# Fitting a nanobody to the strands of NapD

The nanobody in this study covered a surface of the bacterial chaperone NapD built almost entirely from beta strands. There, aliphatic and aromatic side chains lay among polar and charged ones.

NapD sequence: MNLCSMVLNARPAQAAAVRTRLEAIEGVEVHAVSDTGRLVLTLEHPDRTYYAETMMQMHNVAGVLSAALIYEFHDEQEVTQKEVSQ

Starting nanobody sequence: QVQLVESGGGSVQAGGSLRLSCAASGQILRIIIAGWFRQAPGKEREGVAALLVSGGSTYYADSVKGRFTVSLDNAKNTVYLQMNSLKPEDTALYYCAAIILYRGGSPGEEAFNYWGQGTQVTVSA

Modelled complex:
């Protein structure tokens, strides 16, 4: 399981729309939206590839002006596997 | 405007228990994530346990799962780490870290990542 928290900025007039777009992303919860357009979110997901790609793409969500990672935790409870040469 | 202060560290024999506390004080609206990290000499800092307060989800490093329990007392803004069945490899400096919504004077809520100064845990064979 992978967990982070991020702070995103949007224009205040766009913040509600940005929140809606963010909350449509699997594993994302928005915890606060300030009057200055600052959004605080968490991303939680078991798939490390999805988690990493989603975190890196936060800047590309329409209306997002900036994104900063402020917390990260990885819970490595996955079953141990022997992998082929893939 | 927010401080985290750890306590409860110390020395214990293998198999023993310790309870770490992390008291958050200051202008706190609410805690979003609270957790514990540790760093042993010559190693990188690693996550030990975390709590996502909304929904109550808990997260543990494999090395401590089943032995350690993270919890939060919201009334006291205090995060705990109950450490049971301690092993010498648990010896480290333990840090409390939390994402806290700060009650500022301006409109809206701001969140920051706060860290404590650390408390030493030493487990002897």
């Amino acid at each position: 399981m992978n967990l982070c928290s991020m702070v995103l900025n949007a224009r205040p007039a766009q913040a509600a729309a940005v929140r809606t777009r963010l909350e449509a992303i699997e594993g994302v919860e928005v915890h606060a939206v300030s009057d200055t357009g600052r959004l605080v979110l968490t991303l939680e997901h078991p798939d490390r590839t999805y988690y990493a790609e989603t975190m890196m793409q936060m800047h590309n969500v329409a209306g997002v002006l900036s994104a900063a990672l402020i917390y990260e935790f990885h819970d490595e409870q996955e079953v141990t596997q022997k992998e082929v040469s893939q | 405007q927010v401080q985290l202060v750890e306590s409860g560290g110390g020395s214990v024999q293998a198999g023993g228990s310790l309870r770490l506390s992390c008291a958050a004080s200051g202008q706190i609206l609410r805690i979003i994530i609270a957790g514990w990290f540790r760093q042993a000499p010559g190693k990188e800092r690693e996550g030990v346990a975390a709590l996502l307060v909304s929904g109550g989800s808990t997260y543990y490093a494999d090395s401590v799962k089943g032995r350690f329990t993270v919890s939060l007392d919201n009334a006291k803004n205090t995060v705990y780490l109950q450490m049971n069945s301690l092993k010498p490899e648990d010896t480290a400096l333990y840090y409390c870290a939390a994402i806290i919504l700060y009650r500022g004077g301006s409109p809206g809520e701001e969140a920051f990542n706060y860290w404590g100064q650390g408390t030493q845990v030493t487990v002897s064979a």

Residues are numbered sequentially along each chain, without an antibody numbering scheme. All structures and binding effects here were computed, and only experiments could confirm them.

In the starting model, the nanobody's first binding loop, CDR1, met NapD's L3, H31, T42 and Y71. CDR2 reached the target's M1, L3, E29, E44 and F73, while CDR3 covered target residues including A32, D35, R38, V40 and I70. Every mutation was made in the nanobody, and each variant was compared with the parent sequence, meaning the best design up to that point.

## 1. Position 97

Carrying A to G at position 97, the nanobody was predicted to attach to NapD about as firmly as before. This CDR3 alanine only grazed the target's Y71, as did glycine, so its methyl group apparently contributed little. The parent sequence kept alanine.

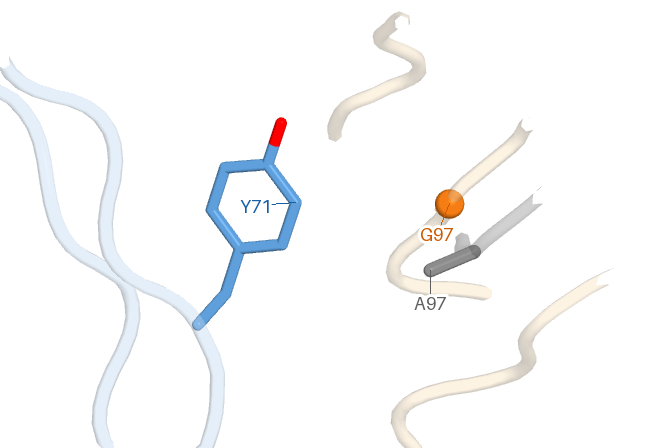
A to G at position 97 near NapD's Y71, with the old side chain gray, the new one orange and target residues blue. These views use one predicted model apiece and draw its polar contacts as dashes; the text goes by what most predictions agree on, which may be fewer bonds.

## 2. Positions 34 and 107

The variant with A to D at position 34 and P to T at position 107 was, by the model's reckoning, a weaker binder than the parent sequence. Aspartate lost alanine's faint contact with NapD's Y71, and threonine only skimmed the target's D35, where proline had rested. The nanobody shifted, gaining contacts with NapD's V40 and the backbone of D35 but losing others, including the salt bridge from its own E110 to the target's R38. Neither mutation was kept.

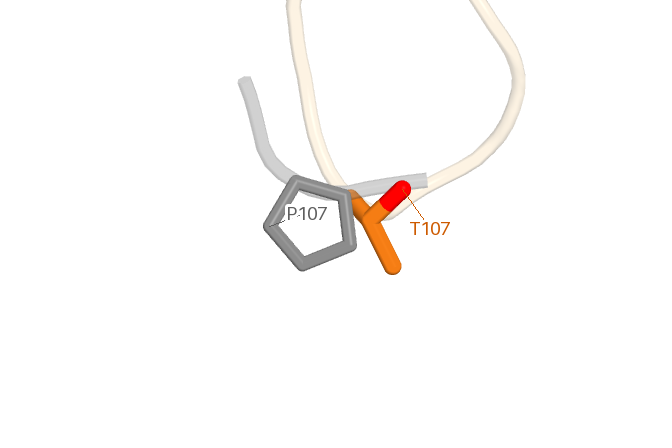
P to T at position 107, with the old binder overlaid on the new pose.

## 3. Positions 34 and 113

Next to the parent sequence, the variant with A to L at position 34 and N to D at position 113 was predicted to bind far worse, and it was dropped. The nanobody's N113 had hydrogen-bonded to the backbone of NapD's I70. The variant could not be placed reliably, so crowding by leucine and a poorly accommodated charge on aspartate remained only possibilities.

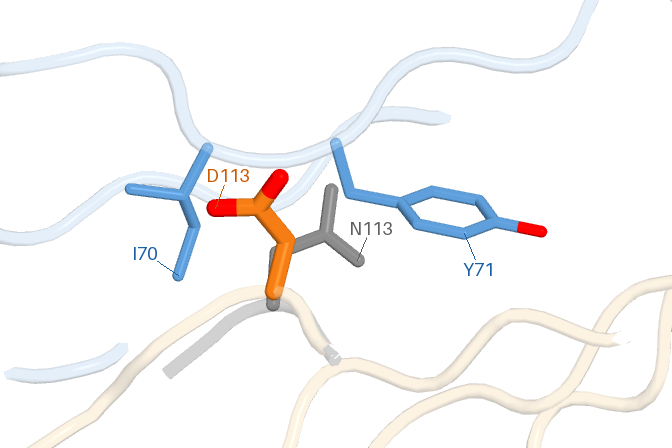
N to D at position 113, overlaid on the earlier pose beside NapD's I70 and Y71.

## 4. Position 50

Given A to H at position 50, the variant was expected to fall short of the parent sequence in binding NapD. Histidine preserved this CDR2 residue's contact with the target's F73 and added a hydrogen bond to its Y71, while the nanobody's P107 lost its packing against NapD's D35. The larger ring may have been awkward to fit, costing more than the bond returned. Alanine stayed.

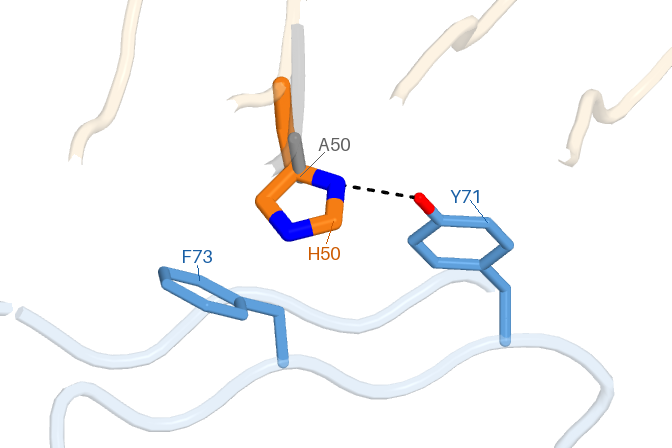
A to H at position 50, with NapD's Y71 and F73.

## 5. Position 113

Carrying N to L at position 113, the nanobody was predicted to attach more firmly, and this became the parent sequence. Asparagine had lain against NapD's I70 and hydrogen-bonded to its backbone, whereas leucine only brushed the target's I70 and Y71. Those contacts did not explain the gain, although a nonpolar side chain may be easier to remove from water beside two largely hydrophobic residues.

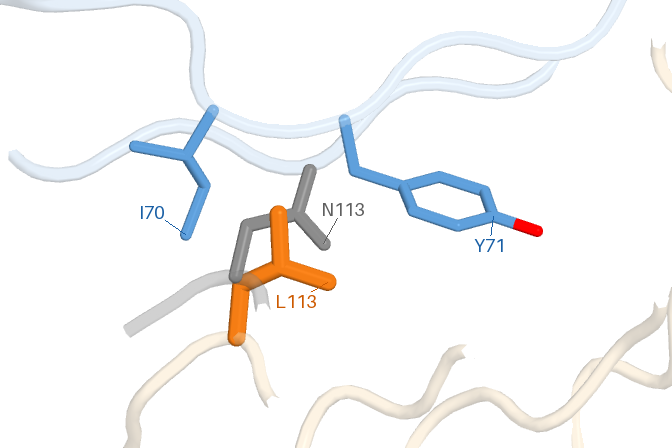
N to L at position 113, beside NapD's I70 and Y71.

## 6. Position 32

The variant with I to T at position 32 was, by the model's reckoning, a much weaker binder and was discarded. This CDR1 isoleucine had leaned on NapD's H31, and with threonine the binding arrangement became uncertain. Threonine is smaller and more polar, which suggested that the site needed isoleucine's hydrophobic bulk.

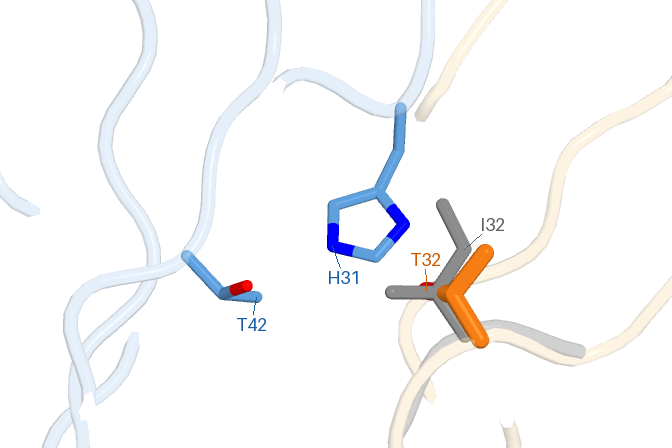
I to T at position 32, overlaid on the earlier pose with NapD's H31 and T42.

## 7. Positions 30 and 57

Compared with the parent sequence, the variant with R to G at position 30 and S to R at position 57 was predicted to bind far worse. Glycine lost arginine's hydrogen bond to the backbone of NapD's H31. At position 57 in CDR2, a hydrogen bond to the target's E44 became a salt bridge, but the nanobody's Y59 and Y60 let go of NapD's D75. The new charge pair apparently could not offset these losses, and both mutations were dropped.

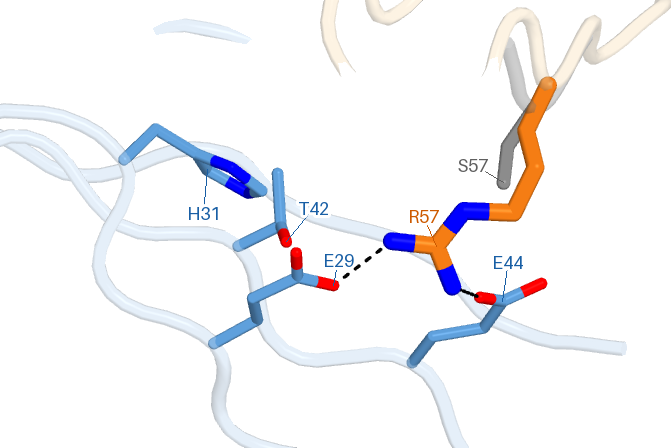
S to R at position 57, with the old binder overlaid on the new pose near NapD's E29, H31, T42 and E44.

## 8. Position 109

Given E to M at position 109, the variant was expected to roughly equal the parent sequence in binding. Glutamate had rested against NapD's A32, and methionine touched both that residue and the target's S34. Neither the charge nor the added contact seemed to matter much, so glutamate remained.

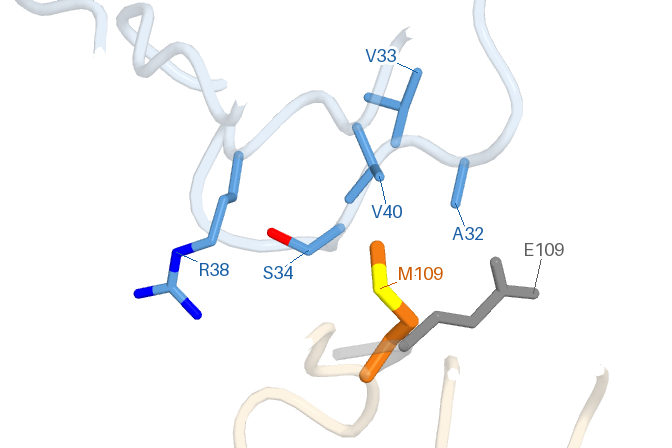
E to M at position 109, with the old binder overlaid on the new pose near NapD's A32, V33, S34, R38 and V40.

## 9. Positions 33 and 113

With I to V at position 33 and L to P at position 113, the nanobody was predicted to attach far less firmly. Isoleucine had spanned NapD's L3, T42 and Y71, but the shorter valine reached only Y71. Proline settled against the target's I70, while the hydrogen bond to its H31 backbone and the salt bridge to its R38 disappeared. Thinner packing, proline's restricted backbone or both could have been responsible. The parent sequence stood.

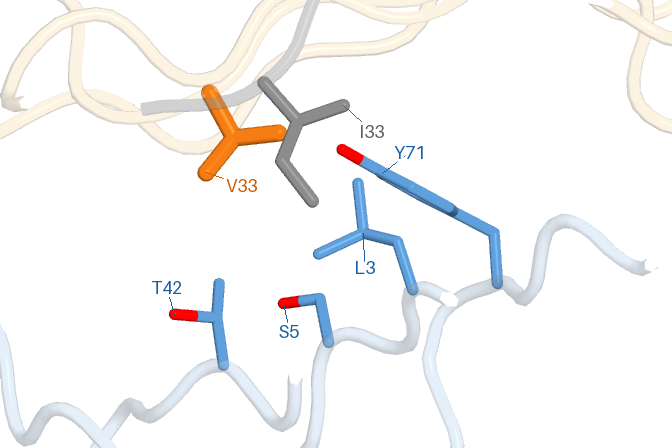
I to V at position 33, among NapD's L3, S5, T42 and Y71.

## 10. Positions 57 and 107

The variant with S to G at position 57 and P to S at position 107 was computed to be a much weaker binder and was set aside. The nanobody's S57 had hydrogen-bonded to NapD's E44, and its P107 had lightly touched the target's S34 and D35. No dependable arrangement emerged for the variant. Both mutations could loosen their loops, but this pair could not show which mattered.

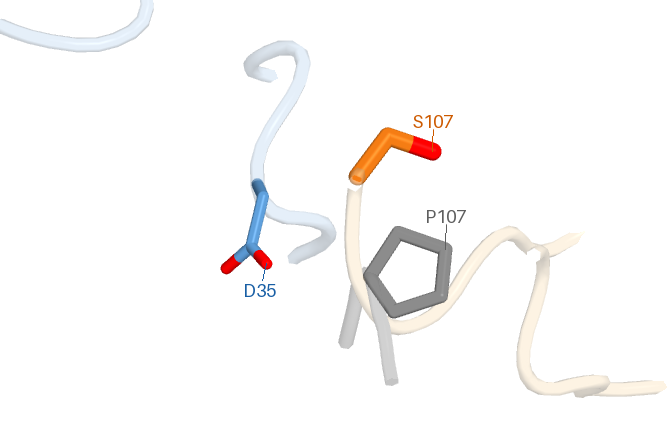
P to S at position 107, near NapD's D35.

## 11. Positions 50 and 57

Next to the parent sequence, the variant with A to Q at position 50 and S to R at position 57 was predicted to bind far worse. Glutamine traded alanine's contact with NapD's F73 for one with its Y71 and a hydrogen bond to its S5, while arginine formed a salt bridge with the target's E44. The nanobody shifted, pulling its I33 off NapD's L3 and T42 and its S54 off NapD's E29. The longer side chains may have won new contacts at the expense of better ones, and neither was kept.

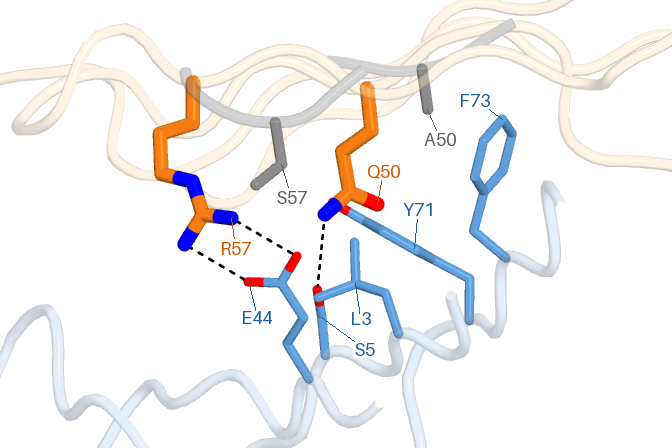
A to Q at position 50 and S to R at position 57, with NapD's L3, S5, E44, Y71 and F73.

## 12. Position 99

Given I to V at position 99, the variant was expected to surpass the parent sequence in binding, and it took over that role. In CDR3, isoleucine had sat against NapD's I70 and Y71, whereas valine met the target's S5 and Y71. Elsewhere, contacts with NapD's D75 were lost, but the nanobody's D62 also no longer lay close to the target's E76. A neater fit or less repulsion between those acids might explain the gain.

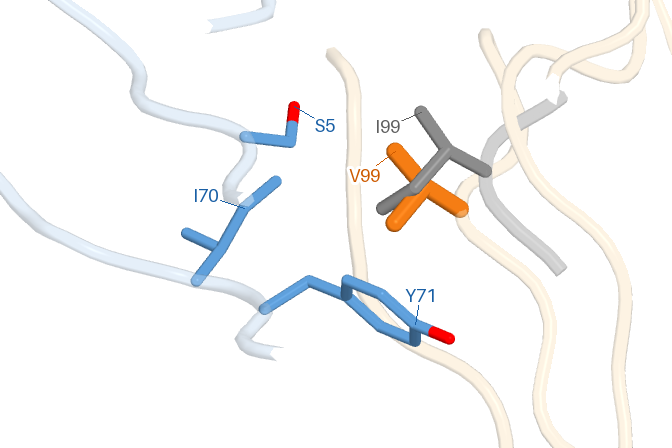
I to V at position 99, beside NapD's S5, I70 and Y71.

## 13. Positions 101 and 107

Carrying L to Y at position 101 and P to S at position 107, the nanobody was predicted to attach more firmly, and both mutations entered the parent sequence. Tyrosine retained leucine's contact with NapD's A32 and extended to its V40. Position 107 exchanged a glancing contact with the target's D35 for a backbone hydrogen bond to its R38, and the nanobody's E109 gained one to the same arginine. A broader ring and a freer backbone could each have helped.

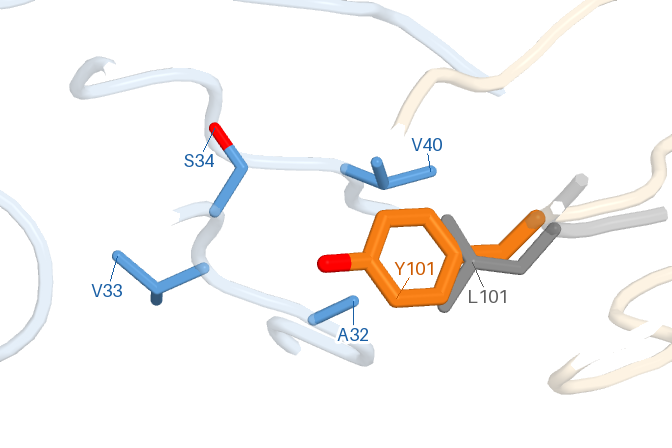
L to Y at position 101, with NapD's A32, V33, S34 and V40.

## 14. Position 52

The variant with L to F at position 52 was, by the model's reckoning, a far weaker binder than the parent sequence. This CDR2 leucine had nestled against NapD's T42, and with phenylalanine the complex could not be modelled with confidence. The rigid ring was perhaps too large for the space, so leucine stayed.

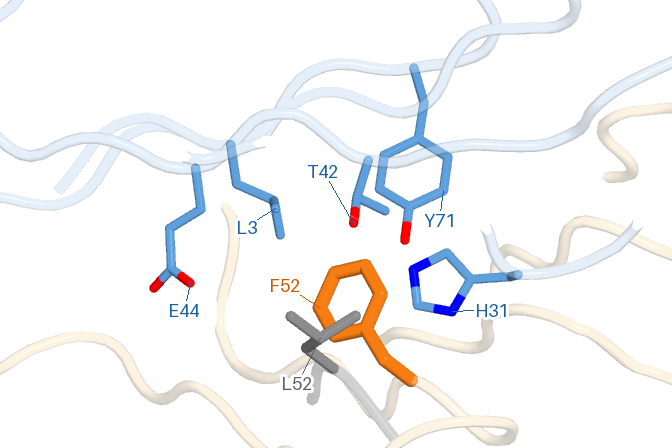
L to F at position 52, near NapD's L3, H31, T42, E44 and Y71.

## 15. Position 52

Beside the parent sequence, the variant with L to D at position 52 was predicted to bind far worse and was discarded. Its placement was unreliable, but aspartate would replace leucine's nonpolar contact at NapD's T42 with a negative charge near the target's E29 and E44. Together with phenylalanine, this suggested that both shape and hydrophobicity mattered here.

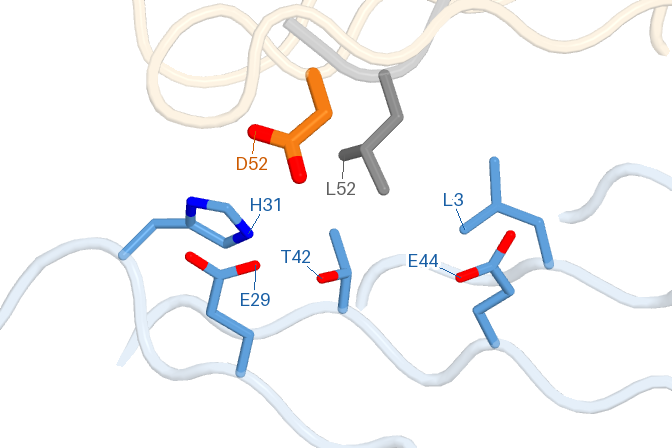
L to D at position 52, near NapD's L3, E29, H31, T42 and E44.

## 16. Position 59

Given Y to F at position 59, the variant was expected to bind about as well as the parent sequence. Phenylalanine lost the hydrogen bond to NapD's E44 but still lay across the target's M1, L3, E44 and F73. The ring therefore seemed more important than its hydroxyl. Tyrosine was retained.

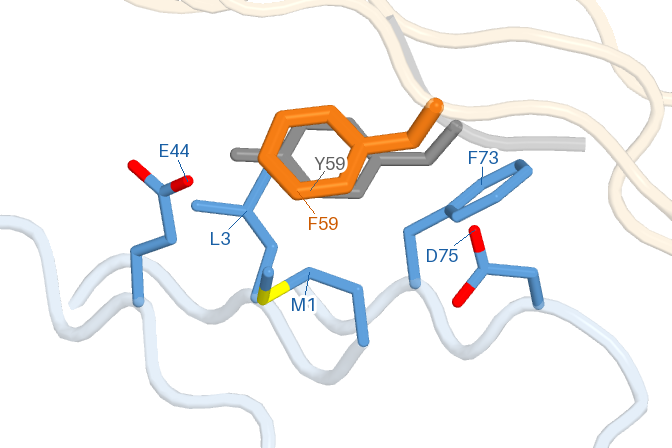
Y to F at position 59, with NapD's M1, L3, E44, F73 and D75.

## 17. Position 33

Carrying I to E at position 33, the nanobody was predicted to attach far less firmly, and the mutation was dropped. Isoleucine had filled the space among NapD's L3, T42 and Y71, and the glutamate variant yielded no trustworthy structure of the complex. Burying a charge in that largely nonpolar patch was probably costly.

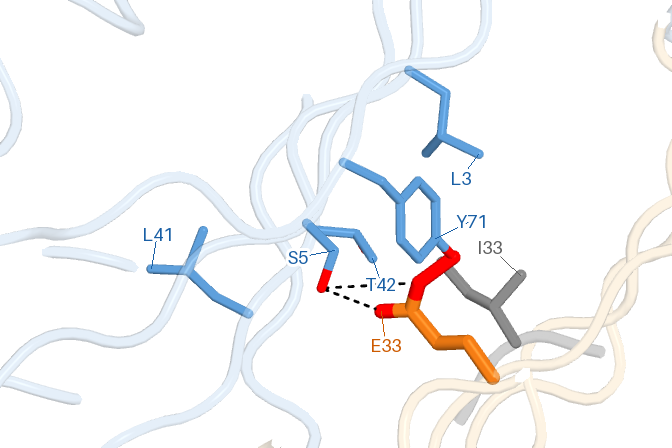
I to E at position 33, among NapD's L3, S5, L41, T42 and Y71.

## 18. Position 107

The variant with S to G at position 107 was, by the model's reckoning, about as good a binder as the parent sequence, which kept serine. Glycine lost the backbone hydrogen bond to NapD's R38 and made no consistent contact, so that bond looked dispensable. The gain in variant 13 may have come instead from the tyrosine, the removal of proline or both.

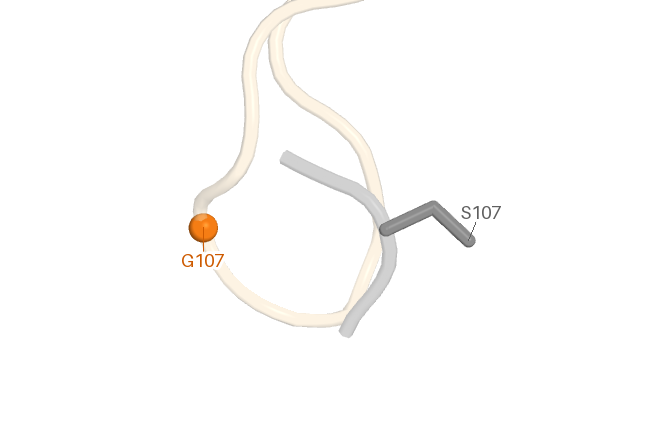
S to G at position 107, with the old binder overlaid on the new pose.

## What NapD wanted from a binder

The best design was variant 13, which carried I to V at position 99, L to Y at position 101, P to S at position 107 and N to L at position 113, all in CDR3. It was predicted to bind far better than the starting nanobody, with a confidently modelled interface.

Final nanobody sequence: QVQLVESGGGSVQAGGSLRLSCAASGQILRIIIAGWFRQAPGKEREGVAALLVSGGSTYYADSVKGRFTVSLDNAKNTVYLQMNSLKPEDTALYYCAAVIYYRGGSSGEEAFLYWGQGTQVTVSA

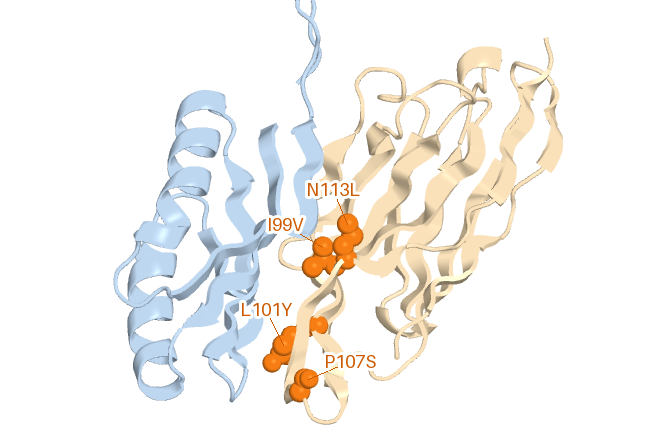
The final complex, with NapD pale blue, the nanobody pale orange and the side chains that differ from the start as orange spheres.

The predictions favored a closely fitted aliphatic core: the nanobody's I32 against NapD's H31 and V40, its I33 among the target's L3, T42 and Y71, and its L52 on the target's T42. Beside these, they favored a small alanine at position 50 facing NapD's F73, and accepted either tyrosine or phenylalanine at position 59. In CDR3, they preferred valine at 99 and leucine at 113, both against NapD's Y71, and tyrosine at 101 over the target's A32 and V40, paired with serine or glycine at 107.

Polar contacts completed the modelled interface. The nanobody's R30, S54 and K65 engaged NapD's H31 backbone, E29 and D75 respectively, although none was tested alone.

The predictions argued against threonine at position 32, negative charge at 33 or 52, and extra bulk at 50 or 52. Replacing the nanobody's S57 also looked risky, though it always came with a second mutation. Above all, they favored preserving the nonpolar fit over adding a hydrogen bond or salt bridge with a larger side chain.